Recognition of a Thermococcus Roadblock/LAMTOR2 protein by a minibinder

The target was a Roadblock/LAMTOR2 domain-containing protein from Thermococcus, possibly a single domain of it, with this sequence: MFENVIADLLRVDGVKGVAIVSKDGLLIEGQASDRTIDVESVAAMVATIYGTALNVSNEVFHEEAVDMVTLESPKGKIITVEAGENAVLTVLTDPKVNLGLVRIYLKRNAQKVASML

The starting design was a 69-residue minibinder: SLSPAEKEAAKAKINGLKAGVLEKVAKYQAELAKTKSEKEREEIKKILHKLGYEYVQLQSMLNKVERAQ

In silico complex, binder last:
Amino acid sequence: MFENVIADLLRVDGVKGVAIVSKDGLLIEGQASDRTIDVESVAAMVATIYGTALNVSNEVFHEEAVDMVTLESPKGKIITVEAGENAVLTVLTDPKVNLGLVRIYLKRNAQKVASML
Amino acid sequence: SLSPAEKEAAKAKINGLKAGVLEKVAKYQAELAKTKSEKEREEIKKILHKLGYEYVQLQSMLNKVERAQ
């Protein structure tokens, strides 16, 4: 069902993992090219990060949405966007990734995910 | 459209189904934590992914019930 979304994102240079996650932290679908990445564990943590970001956006900006959450670390990035009302779409990337390209692919694929849920 | 009583009954039913899904999720997460075989781990993950999808479908139904006029 989500195979085309996963494949599309994994083809982007520097993307090492993809996860479709419920906003309550349940993994719907995910895959990583790096076998050391535990996609199941990442899903739960990403949902928590996104939920906290939403709370901050509500408190600070009086918004009920968060466009994108980016975690940057020396070893990589985790980039998450909303995928409809009840899910998020996230990628795990190398530290030196084209963020503009990743954003385009994430936004496009998030719309596809939203239509499937 | 649904009456307030019908909305509450539908929400209670959907929330019951969501709780049942979460019980299964907890069961298979515990099984995954104990399982070392890669083949068996992949089968458990497939079950968990299906449960995650079912949960989101139930949440989507709940959202529609809450919006019903």

The site on the target combined a nonpolar patch, including M1, F2, L26, L27, I28 and L117, with polar residues such as D24, E40, E85 and N86. The binder met it mainly through its second helix. All structures here were computed rather than measured, so every effect on binding is a prediction. Each round mutated the best design so far, called the baseline, and was judged against it.

Round 1 tested N63S, which according to the prediction made the binder worse at holding the target. N63, on the binder's second helix, had hydrogen-bonded to target E85 and N86 and rested against E85. Serine was probably too short to bridge them, although the variant could not be placed reliably on the target.

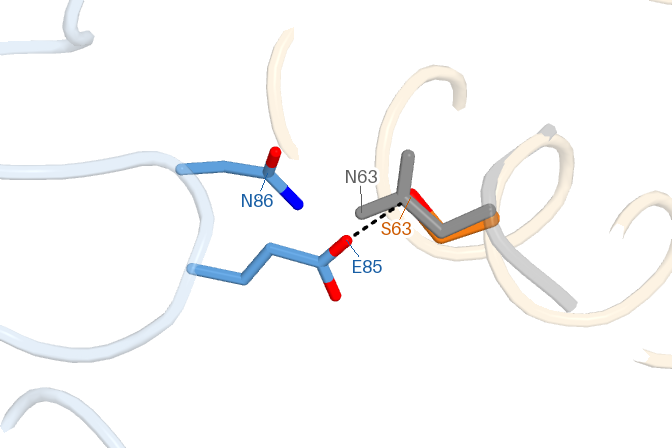
N63S near target E85 and N86, with the old side chain in gray, the new one in orange and target residues in blue. Here and below, any dashes link polar atoms that lie close in one sampled model; the text follows the consensus of the predictions, so the two can differ.

In round 2, after V25I/K45R/Y53I, modelled binding fell far below the baseline. Binder V25, on the first helix, had lain against target L26. On the second, K45 had grazed target E40, while Y53 had covered target M1, F2, I28 and L117. Loss of that broad ring was a plausible cause, but the new arrangement was uncertain and the three effects could not be separated.

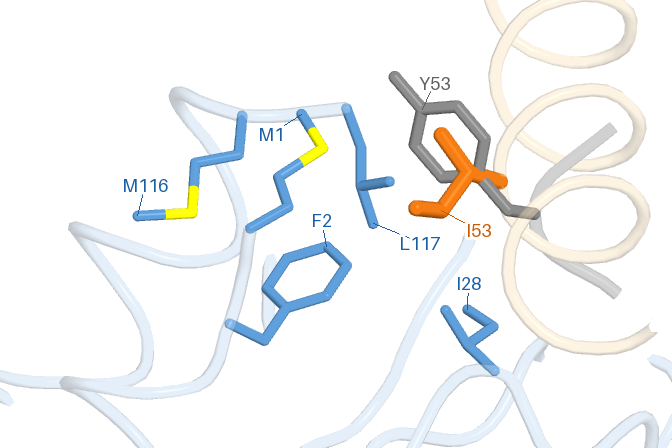
Y53I with target M1, F2, I28, M116 and L117.

In round 3, the prediction was that L48Y would weaken binding. Binder L48, on the second helix, had only brushed target L27. A larger, more polar ring may have fitted poorly there, but no dependable complex emerged to explain the loss.

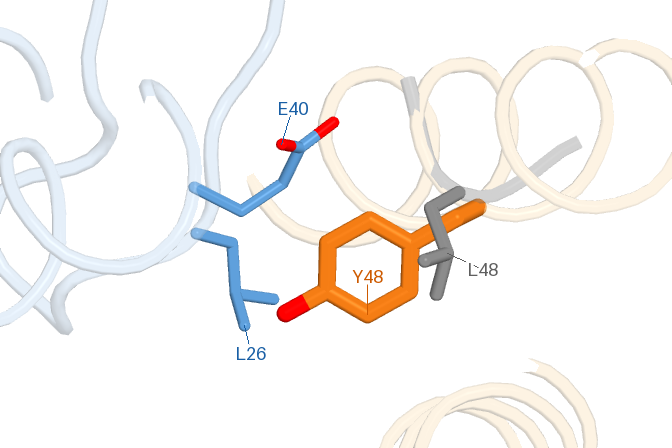
L48Y with target L26 and E40.

In round 4, K45Y/G52V/S60L left the design a far weaker predicted binder. Along its second helix, K45 had been in slight contact with target E40, G52 had skimmed target L26, L27 and I28, and S60 had hydrogen-bonded to target N86. Added bulk and the loss of serine's hydroxyl could both have contributed, but the variant's position was unresolved and no single mutation could be blamed.

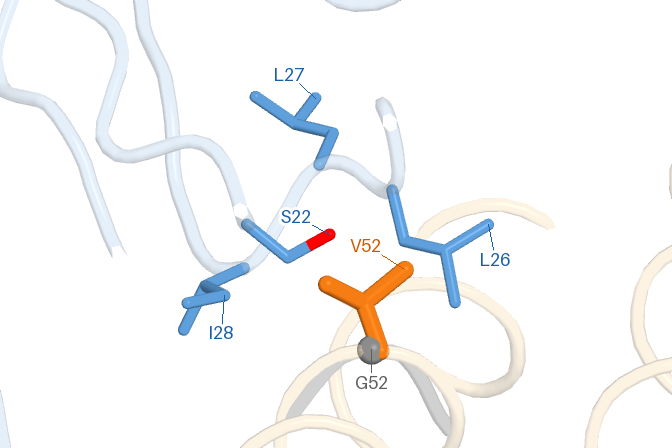
G52V with target S22, L26, L27 and I28, the variant laid onto the earlier design's pose.

In round 5, Q59L yielded a looser binder in the model. Q59, on the binder's second helix, had leaned against target N86. An amide presumably suited that polar neighbour better than a hydrocarbon did, though the leucine's contacts could not be established.

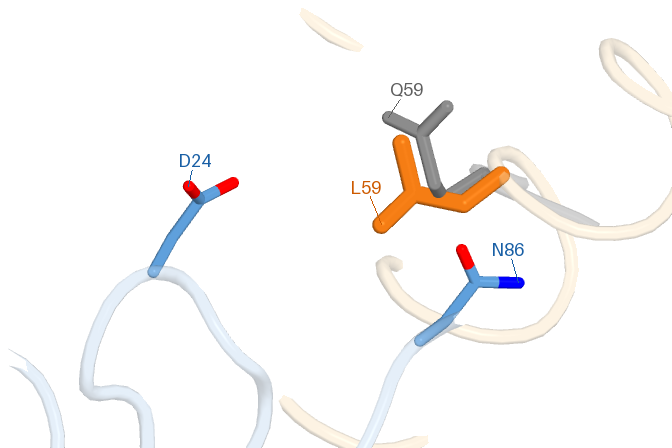
Q59L with target D24 and N86.

Round 6 introduced V56R, which was predicted to make the binder far worse at holding the target. V56, midway along the binding face, had nestled against target S22, I28 and L117. The variant found no convincing placement, probably because a long, charged side chain was hard to bury in these largely nonpolar surroundings. The starting design remained the baseline.

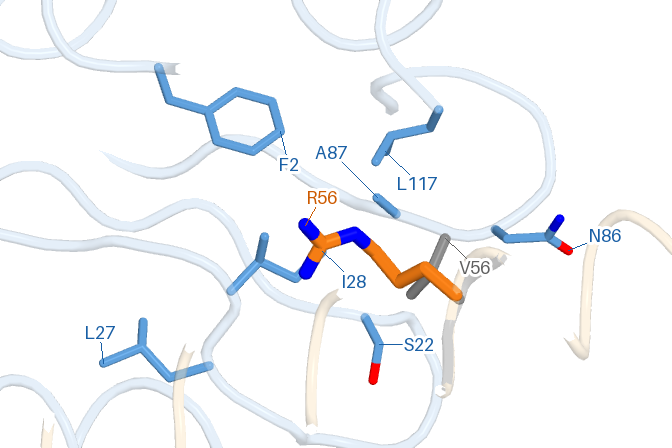
V56R with target F2, S22, L27, I28, N86, A87 and L117, the variant laid onto the earlier design's pose.

In round 7, G52A moved modelled binding upward. Where the binder's glycine had scarcely reached target L26, L27 and I28, alanine settled against L26 and I28. Its methyl group likely filled a small nonpolar gap, and alanine's greater preference for helices may also have helped. G52A entered the baseline.

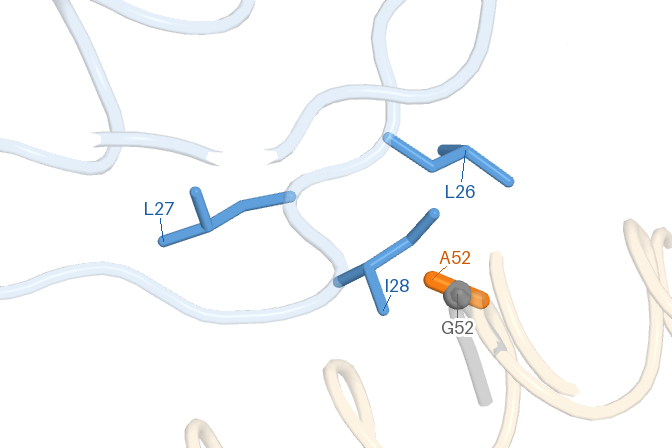
G52A with target L26, L27 and I28.

In round 8, the prediction was that Y55H would strengthen binding. Y55, on the binder's second helix, had hydrogen-bonded to target D24 and lain against L26, whereas histidine made only glancing contact with D24. These diminished contacts did not explain the gain. Y55H was carried forward with G52A.

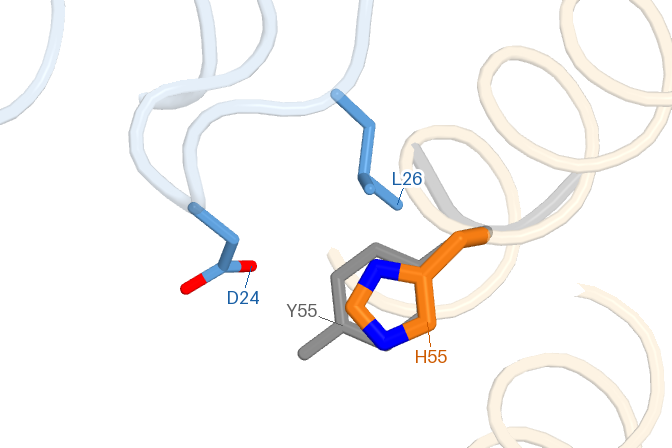
Y55H with target D24 and L26.

In round 9, A52V left the design a weaker predicted binder. Valine added target L27 to alanine's contacts with L26 and I28. Binder H55 gained a hydrogen bond to target D24, and binder S60 gained one to the backbone of target L117. However, binder V25, Y53 and V56 lost their respective contacts with target L26, I28 and S22. The branched side chain seemed to wedge the binder into a poorer overall fit, and alanine stayed.

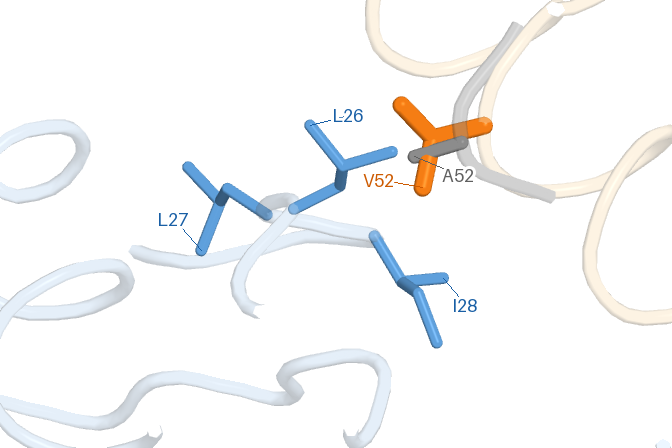
A52V with target L26, L27 and I28.

In round 10, L2M/Q29K/H49R yielded a tighter binder in the model. Binder position 2, in a loop, had no lasting target contact before or after, and position 29, on the first helix, continued to graze target L26. On the second helix, H49 had rested against target L27 and I28 and hydrogen-bonded to E40. Arginine kept the I28 contact, formed salt bridges with target E29 and E40, and hydrogen-bonded to the backbone of target G30. Binder H55 also settled against target D24.

The match between arginine's long, positive side chain and the acidic pair was the likeliest source of the gain, but H49R was not tested alone. All three mutations joined the baseline.

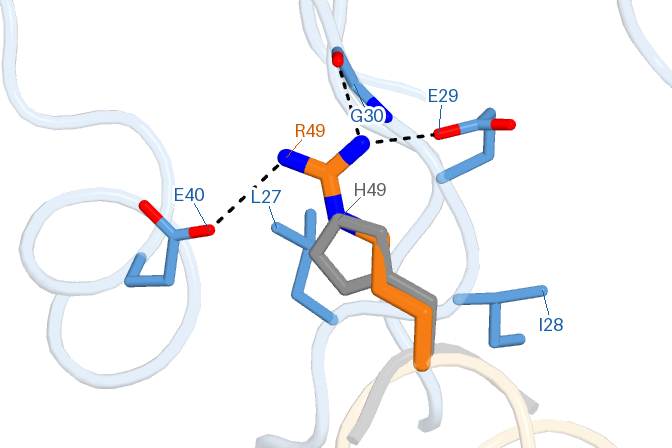
H49R with target L27, I28, E29, G30 and E40.

Round 11 tested S60F, which according to the prediction made the binder far worse at holding the target. Binder S60 had hydrogen-bonded to target N86, while phenylalanine merely brushed that residue. The position appeared to favor a small polar group over a bulky ring that could not replace the bond, and serine was kept.

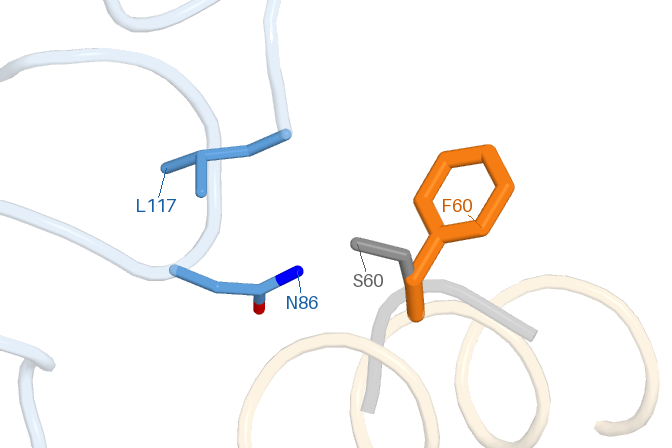
S60F with target N86 and L117.

In round 12, after A52Y, modelled binding dropped far below the baseline. Binder A52 had fitted against target L26 and I28, and with tyrosine there the complex could not be modelled with confidence. Together with the glycine and valine results, this suggested room for a methyl group and little more.

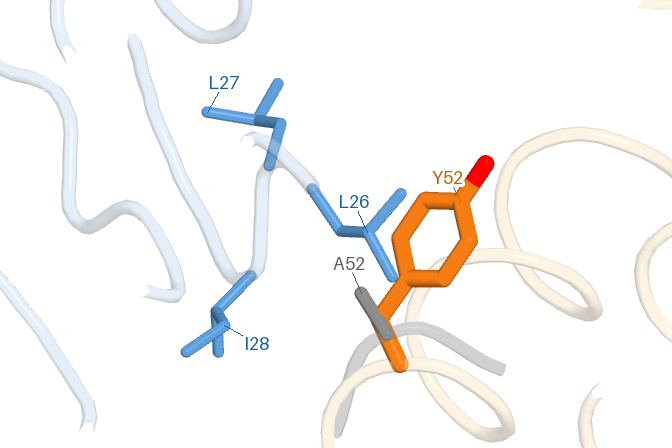
A52Y with target L26, L27 and I28.

In round 13, the prediction was that R67P would weaken binding. R67, at the end of the binder's second helix, had formed a salt bridge with target E85. Proline made no persistent contact, and binder N63 also lost its close fit against E85. Removal of the charge pair was a likely cause, perhaps compounded by proline's tendency to disturb helices. Arginine was retained.

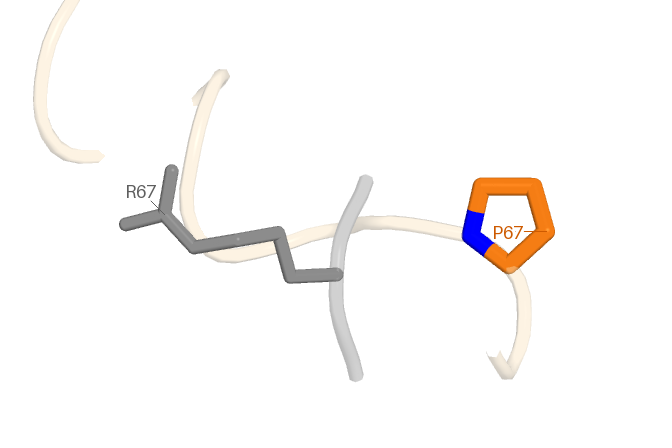
R67P, with the old binder laid onto the new pose and no target residue near enough to be drawn.

In round 14, Y53Q left the design a weaker predicted binder. In the baseline, binder Y53 lay across target M1, F2 and L117. Glutamine met F2 and I28 but gave up M1 and L117. A narrow polar side chain presumably covered this hydrophobic surface less well than the ring, which was kept.

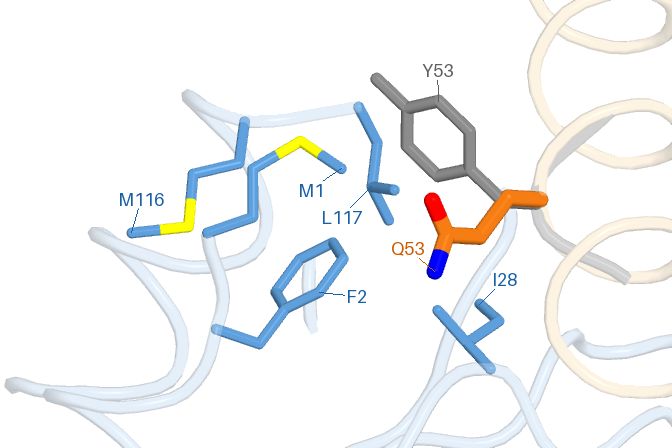
Y53Q with target M1, F2, I28, M116 and L117.

In round 15, Q59L, applied to the updated baseline, again yielded a looser binder in the model. Leucine sat against target N86 as glutamine had, but binder N63 lost its hydrogen bond to N86, and binder H55 exchanged close packing with target D24 for a hydrogen bond. A setback in both backgrounds suggested that the region around N86 preferred a polar partner, and glutamine stayed.

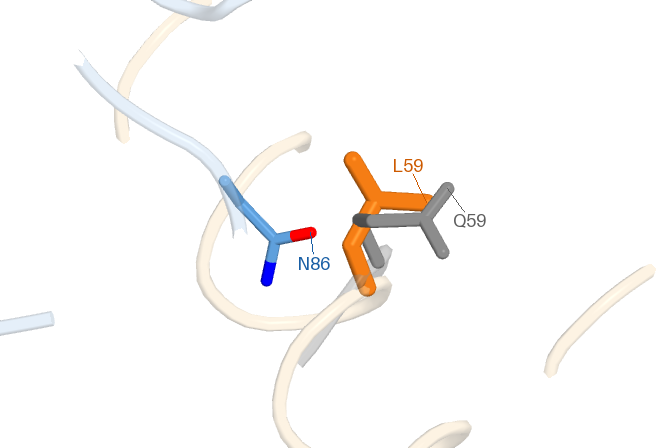
Q59L with target N86.

Round 16 introduced K45I, which was predicted to make the binder worse at holding the target. Binder K45 by then lay against target E40, whereas isoleucine had no consistent partner. Lysine's reach and positive charge probably suited the acidic neighbour, even without a salt bridge. The baseline was unchanged.

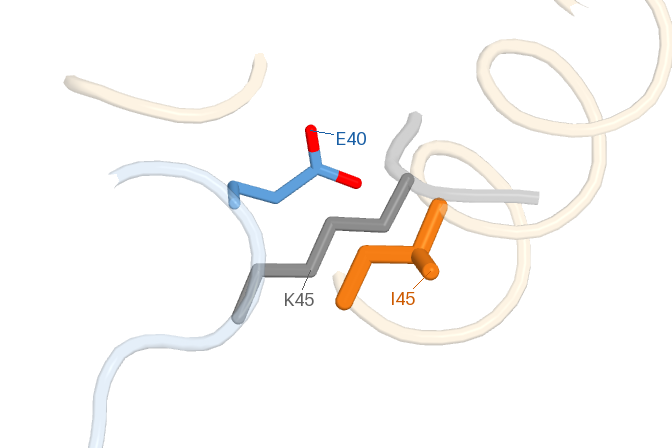
K45I with target E40.

In round 17, V56Q moved modelled binding sharply downward. Glutamine touched the same target residues as valine, I28, N86 and L117, but binder S60 lost its hydrogen bond to N86. As with arginine at this position, a longer, polar side chain was probably costly to bury, and it may have disturbed the adjoining contact. Valine was kept.

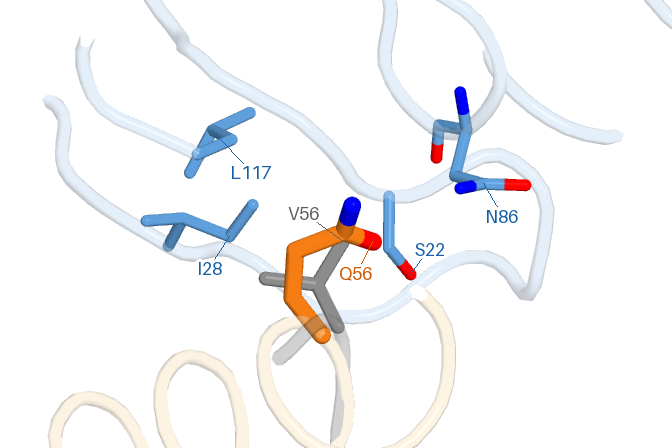
V56Q with target S22, I28, N86 and L117.

The best design was therefore that of round 10, carrying L2M/Q29K/H49R/G52A/Y55H. It was predicted to bind far better than the start, and its interface was modelled with confidence. Its sequence was: SMSPAEKEAAKAKINGLKAGVLEKVAKYKAELAKTKSEKEREEIKKILRKLAYEHVQLQSMLNKVERAQ

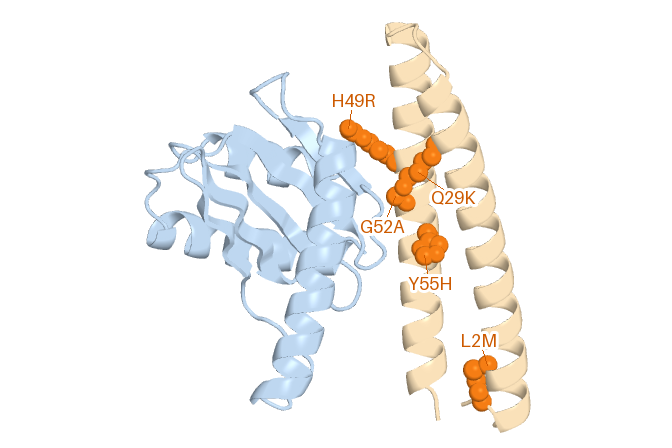
The whole final complex, with the target in pale blue, the binder in pale orange and side chains that differ from the start as orange spheres.

For this target, the predictions favored a helix with a closely fitted nonpolar centre. That meant a methyl-sized side chain at binder position 52 against target L26 and I28, an aromatic ring at 53 over target M1, F2 and L117, and a compact hydrophobic residue at 56 against target I28 and L117. At binder position 55, which finally rested against target D24 and L26, histidine was preferred to tyrosine for reasons that remained unclear.

On either side, the predictions favored polar and positive groups. Binder K45 faced target E40, and binder R49 paired with target E29 and E40, although the support for R49 came from a combined change. At the other end, binder Q59, S60 and N63 gathered around target N86, while N63 and R67 held target E85. The changes to avoid, on these predictions, were side chains larger than alanine at binder position 52, long polar or charged ones at 56, a bulky nonpolar one at 60, tyrosine at 48, loss of the ring at 53, and removal of the polar or charged groups at either end of the binding face.